Researcher: The surface this nanobody covers, on an archaeal plasmid stabilization protein, spans the N-terminal strand and the helices beside it.

The target sequence is: MYKLLIRVKLSKELRKLNKKNHVLFEAIFKKADEICINPQHYKNLNYPLNKYKRVHIDSNFVLCFSVDEKAQTVTLVKLAHHKDAY

The starting binder, numbered sequentially rather than by an antibody scheme, is: QVQLVESGGGLVQPGGSLRLSCAASGFTFSDYVMTWVRQAPGKGPEWIAVIYQDVPKSRTDSTKGRFTISRDNAKNTLYLQMTSLKPEDTALYYCAKLLGAGSYIDYRGPGTQVTVSS

In silico complex, binder last:
Amino acid sequence: MYKLLIRVKLSKELRKLNKKNHVLFEAIFKKADEICINPQHYKNLNYPLNKYKRVHIDSNFVLCFSVDEKAQTVTLVKLAHHKDAY
Amino acid sequence: QVQLVESGGGLVQPGGSLRLSCAASGFTFSDYVMTWVRQAPGKGPEWIAVIYQDVPKSRTDSTKGRFTISRDNAKNTLYLQMTSLKPEDTALYYCAKLLGAGSYIDYRGPGTQVTVSS
């Protein structure tokens, strides 16, 4: 089981999201739990973003994260709308 | 050695307030997801709230809006602010250090008793 960290900018966004869109907020943390159980299940992005992985939260959002195998840590990096993730 | 020590429990009348504290040591407190759980006699454990770094999240509807989880990473302390207390809030309250995003308890404290009675 990996540790979960959240980049500061995303942490601030999530605090606001809890109030604005609670359903999405809950879905993000449900997915984060799945990620921390087996982060290597998820494919890396293509170069030059190959340090990062992405998952869909729903039809509209993508969660970007990184995995540090030495530290056994998953870091949540960014939440983006599907149209902006291109 | 991981240690979690809760305090702030006691006897309180309905409508009252309490602030529970959980003093943590033996690990890098700010790196871990933390939670408050309560257990009343004859009932299973009830997860009240979890805090992901500085992002709090309610886990149960019956305490939503009345109980607030927070932490002070400089003091290695987790808090539960309880208001509008009801007799059904009577339970042993304990804090726990979680693995990952909060699926598993890694360590828990011995708890502090909260009794709400007139």

Modeller: The binder's CDR1 meets target Lys3, CDR2 reaches from the strand to target Phe25 and Phe29, and CDR3 lies between target Met1 and Asp33. Every structure and binding outcome here is computed, not measured.

Researcher: The starting design is the current lead. In the first trial, does Asp31Gln bind better or worse?

Modeller: Neither; predicted binding is about the same, so the replacement is not kept. A CDR1 salt bridge to target Lys3 gives way to glancing contact with Lys3 and Leu5, suggesting that the charge pair contributes little.

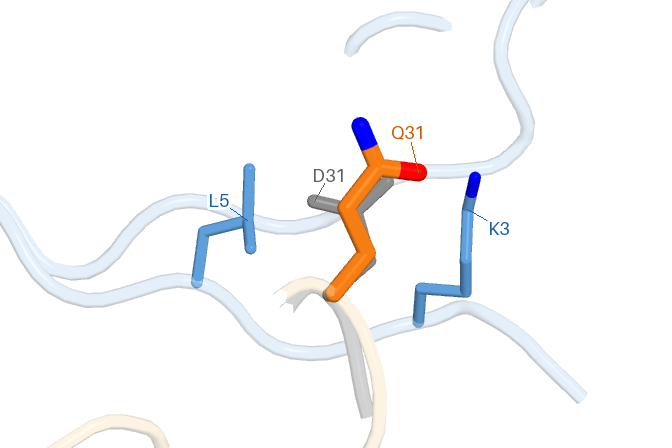
Asp31Gln beside target Lys3 and Leu5, with the old side chain gray, the new one orange and target residues blue. The close-ups each come from a single predicted structure, whose polar contacts are dashed; the discussion ignores those that don't recur across predictions.

Researcher: Does Lys57Trp, in CDR2, improve binding?

Modeller: No, it makes predicted binding worse. Lysine lies against target Phe25, Glu26 and Phe29, forming a salt bridge with Glu26. With tryptophan the binder has no reliable placement, perhaps because the ring is too bulky.

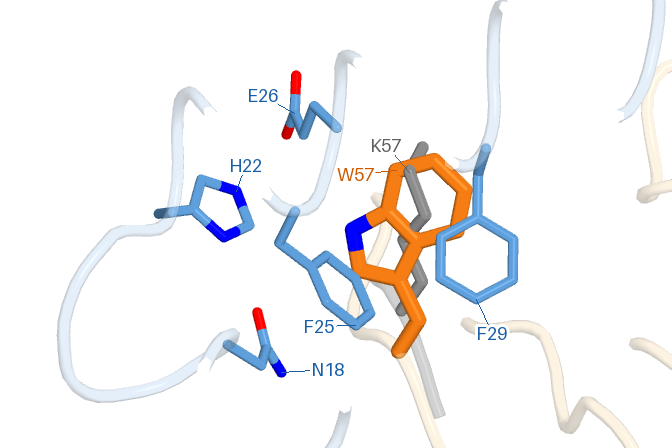
Lys57Trp with target Asn18, His22, Phe25, Glu26 and Phe29.

Researcher: Can Gln53Ile out-bind the current lead?

Modeller: No, it is predicted to fall far short. This CDR2 glutamine rests on target Leu5 and Ile6, while the variant's position is uncertain. Isoleucine branches near the backbone and lacks an amide, which may suit an exposed strand poorly.

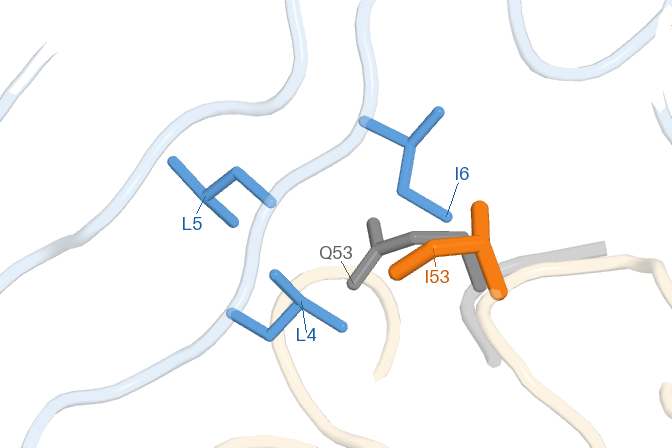
Gln53Ile with target Leu4, Leu5 and Ile6.

Researcher: Is Val55His worth making?

Modeller: Probably not; binding is predicted to fall sharply. This CDR2 valine nestles among target Ser11, Leu14, Arg15, Phe25 and Phe29. Histidine yields no dependable complex, plausibly being too large and polar for that mostly hydrophobic pocket.

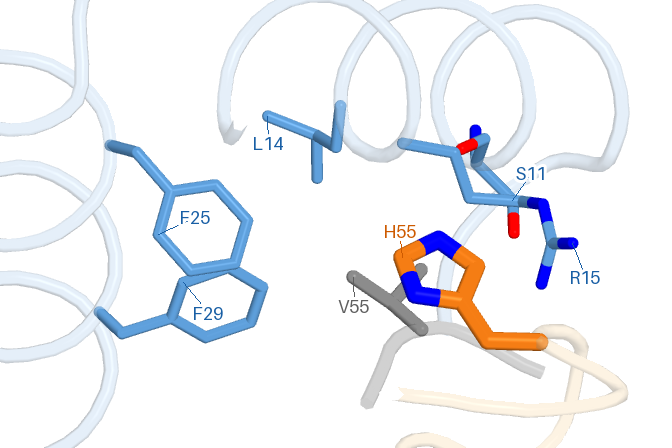
Val55His, laid onto the earlier design's pose, with target Ser11, Leu14, Arg15, Phe25 and Phe29.

Researcher: What is the expected outcome of Ala101Tyr, in CDR3?

Modeller: Probably much weaker binding. Alanine's methyl sits against target Ala32 and Asp33. The variant cannot be placed with confidence, and I infer that this helix leaves little room for a ring.

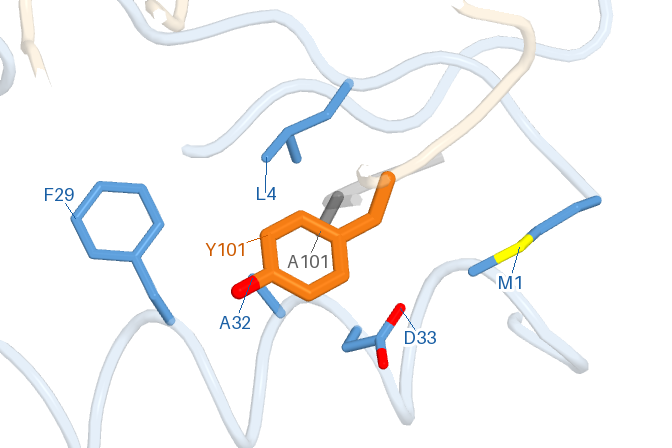
Ala101Tyr with target Phe29, Ala32 and Asp33.

Researcher: Is binding preserved with Tyr52Val?

Modeller: No, it is predicted to be reduced. The CDR2 tyrosine contacts target Leu4 and Phe29. Valine leaves the docking unresolved, possibly because it is too short to reach those hydrophobic side chains.

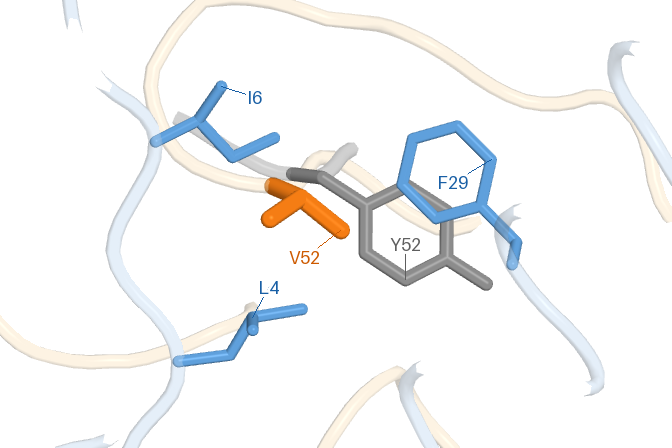
Tyr52Val with target Leu4, Ile6 and Phe29.

Researcher: Would Lys57Phe bind better or worse than the current lead?

Modeller: Worse; modelled binding drops. Lysine's neighbours, target Phe25 and Phe29, might seem to invite aromatic stacking, but no convincing arrangement emerges. As with tryptophan, bulk may be the problem.

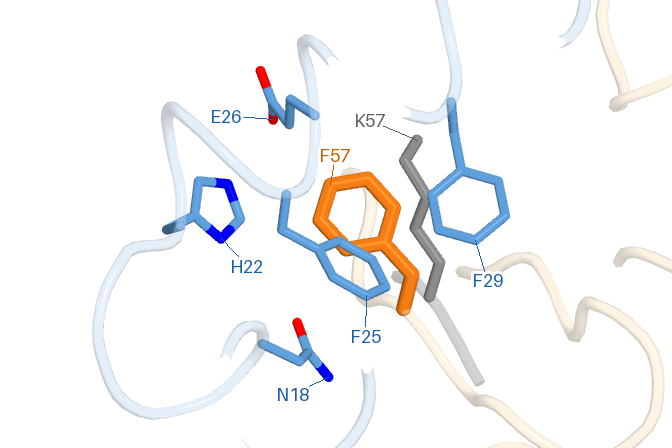
Lys57Phe with target Phe25, Glu26 and Phe29.

Researcher: Does Gly100Phe, in CDR3, improve binding?

Modeller: No, it is predicted to be roughly neutral, and it is not kept. Glycine makes a backbone-to-backbone hydrogen bond with target Tyr2; phenylalanine instead leans on Met1 and Tyr2. Meanwhile, binder Ala101 loses contact with target Ala32 and Asp33, and binder Ser103 loses its hydrogen bond to Asp33. Gains and losses may cancel.

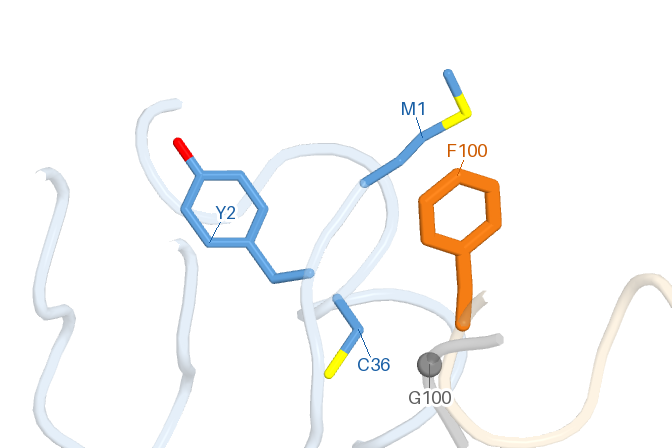
Gly100Phe with target Met1, Tyr2 and Cys36.

Researcher: Can Ala101Trp beat the current lead?

Modeller: No, its predicted binding falls far short. Alanine fits against target Ala32 and Asp33, whereas tryptophan gives no trustworthy fit, again suggesting crowding.

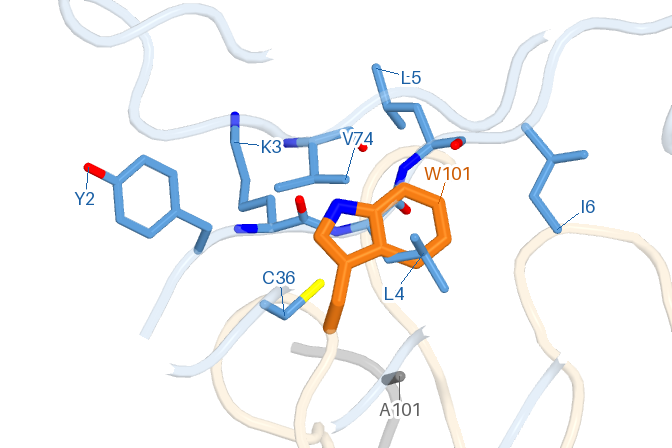
Ala101Trp, laid onto the earlier design's pose, with target Tyr2, Leu4, Ile6 and Cys36.

Researcher: I'm thinking about Pro56Asn. Is it worthwhile?

Modeller: Probably not; a large loss of binding is predicted. Proline only grazes target Arg15, Asn18 and Phe25, so contacts do not explain why the variant lacks a clear binding mode. Proline's rigid ring may shape CDR2 and position binder Val55.

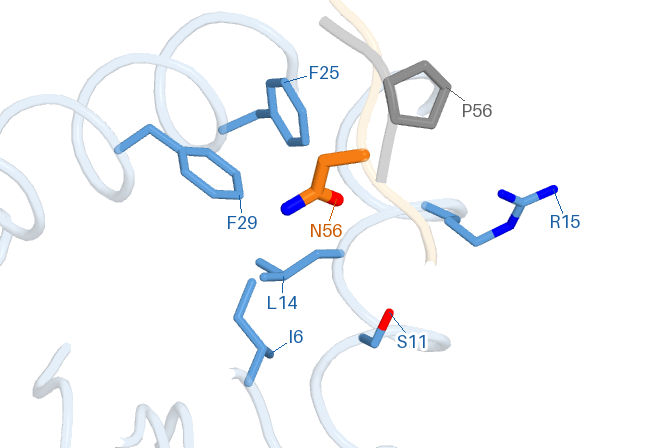
Pro56Asn, laid onto the earlier design's pose, with target Leu14, Arg15, Phe25 and Phe29.

Researcher: What should I expect from Val55Gln?

Modeller: Greatly diminished binding is expected. Valine fills the pocket by target Leu14, Phe25 and Phe29, while glutamine leaves the complex ill-defined. Like histidine, it may bring polar atoms where they lack partners.

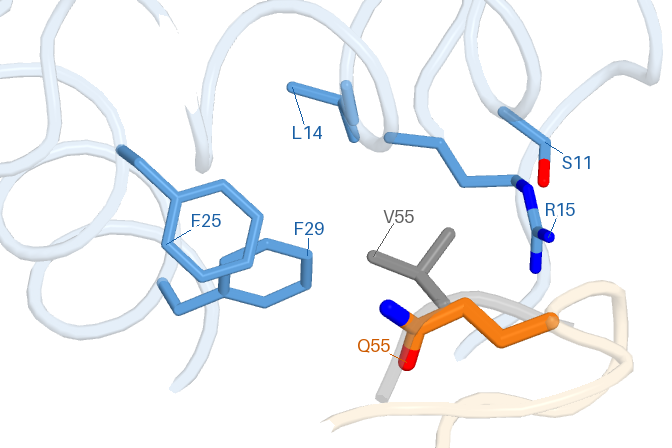
Val55Gln, laid onto the earlier design's pose, with target Ser11, Leu14, Arg15, Phe25 and Phe29.

Researcher: Does binding survive Val33His, in CDR1?

Modeller: No, it is predicted to be greatly reduced. This valine has no steady target contact, and the variant has no reliable placement, so contacts offer no explanation. Valine might support the neighbouring binder loops.

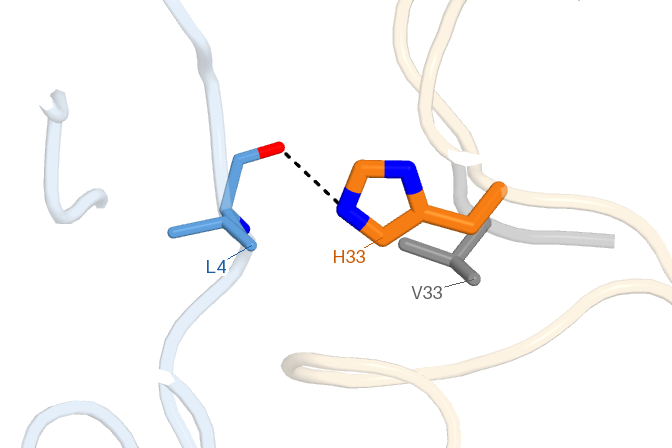
Val33His with target Leu4.

Researcher: Is Ala101Val better or worse than the current lead?

Modeller: Worse; computed binding drops, though less than with tyrosine or tryptophan. Alanine's fit against target Ala32 and Asp33 gives way to uncertain docking. Even a small branched side chain seems too much.

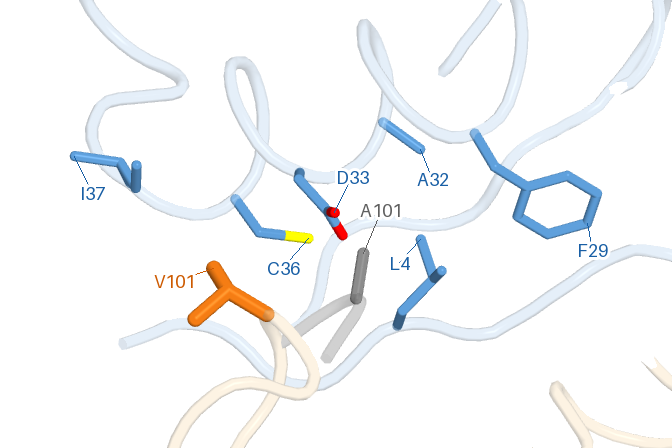
Ala101Val with target Phe29, Ala32, Asp33 and Cys36.

Researcher: Does Lys57Ala improve binding?

Modeller: Yes, in the predictions, and it becomes the current lead. Alanine keeps contact with target Phe25 but gives up Phe29 and the Glu26 salt bridge. Binder Tyr52 now reaches target Phe25, while binder Pro56 and Ala101 gain backbone hydrogen bonds to target Asn18 and Asp33, respectively. A small side chain may let the loops settle closer, which also fits the losses with both aromatics.

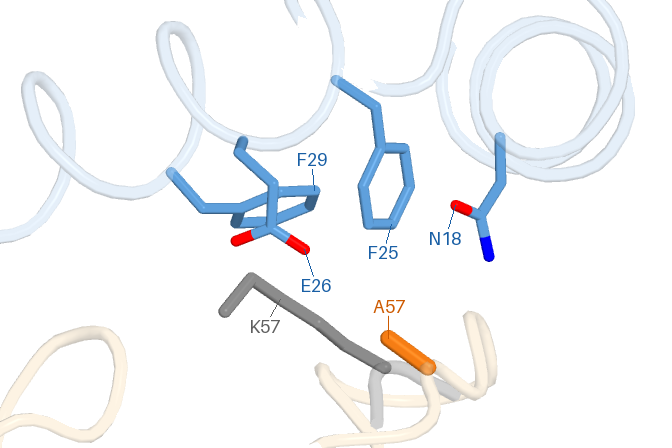
Lys57Ala with target Asn18, Phe25, Glu26 and Phe29.

Researcher: Can adding Leu99Ser beat that design?

Modeller: No, predicted binding falls far short. This CDR3 leucine lies against target Met1, and with serine no credible complex emerges. A short hydroxyl side chain probably cannot replace that hydrophobic contact.

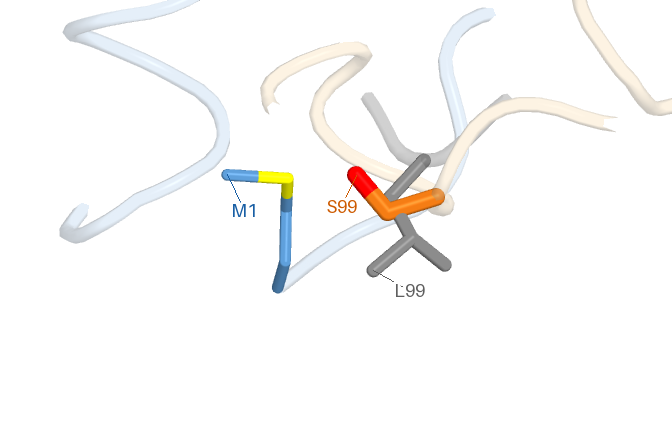
Leu99Ser, laid onto the earlier design's pose, with target Met1.

Researcher: Is Gly102Glu worth adding to Lys57Ala?

Modeller: Probably, yes. A gain in binding is predicted, and the replacement is carried forward. This CDR3 position keeps its backbone hydrogen bond to target Asp33 and now also rests against that residue, while binder Ser103 gains a backbone hydrogen bond to it. Glutamate and aspartate are both negative, so the benefit more likely comes from packing or loop shape than from their charges.

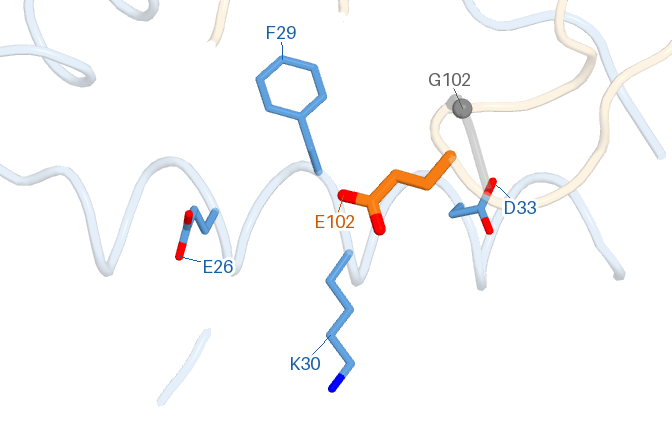
Gly102Glu with target Glu26, Phe29, Lys30 and Asp33.

Researcher: Is binding preserved when Tyr32Asn joins those two replacements?

Modeller: Preserved and improved, by prediction, making this the current lead. The CDR1 tyrosine leans on target Lys3, which asparagine only brushes. Binder Asp31 loses its salt bridge to Lys3, and binder Tyr52 loses contact with target Phe25. Binder Gln53, however, trades packing against target Ile6 for a hydrogen bond to its backbone. Removing the ring may let the binder align better with the strand.

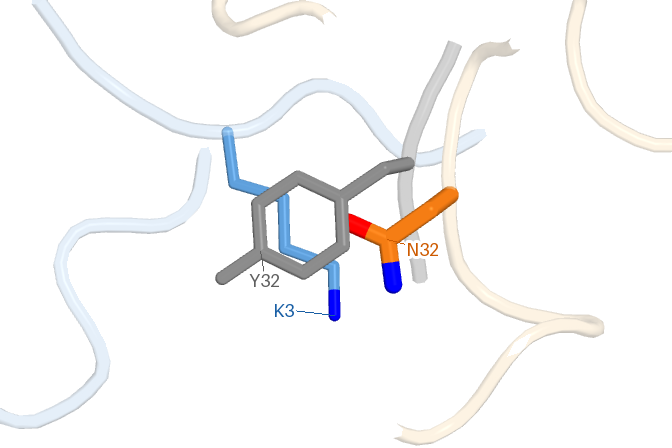
Tyr32Asn with target Lys3.

Researcher: Which design is best overall?

Modeller: The one carrying Lys57Ala, Gly102Glu and Tyr32Asn. Its predicted binding is far better than the starting design's, and its interface is modelled with confidence.

Its sequence is: QVQLVESGGGLVQPGGSLRLSCAASGFTFSDNVMTWVRQAPGKGPEWIAVIYQDVPASRTDSTKGRFTISRDNAKNTLYLQMTSLKPEDTALYYCAKLLGAESYIDYRGPGTQVTVSS

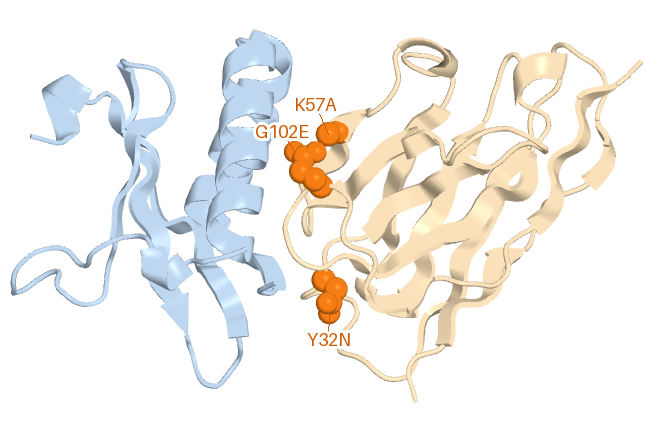
The final complex, with the target pale blue, the binder pale orange and side chains that differ from the start as orange spheres.

Researcher: What does this target want from a binder?

Modeller: The predictions favor an interface carried by CDR2 and CDR3, combining hydrophobic contact with backbone hydrogen bonds.

In CDR2, they favor aromatic Tyr52 against target Phe29, the Gln53 amide at target Ile6's backbone, and compact, nonpolar Val55 by target Leu14 and Phe25. Rigid Pro56 bonds through its backbone to target Asn18, and small Ala57 meets target Phe25.

In CDR3, they favor hydrophobic Leu99 on target Met1, which binder Tyr104 also covers. Binder Gly100 pairs with target Tyr2's backbone, while small Ala101 and its neighbour Glu102 make backbone hydrogen bonds to target Asp33. In CDR1, asparagine is preferred to tyrosine at position 32.

They argue against bulk at binder positions 57 and 101, polar side chains at 55 and 99, and the replacements tried at 33, 52, 53 and 56. Neither starting salt bridge appears necessary for predicted binding.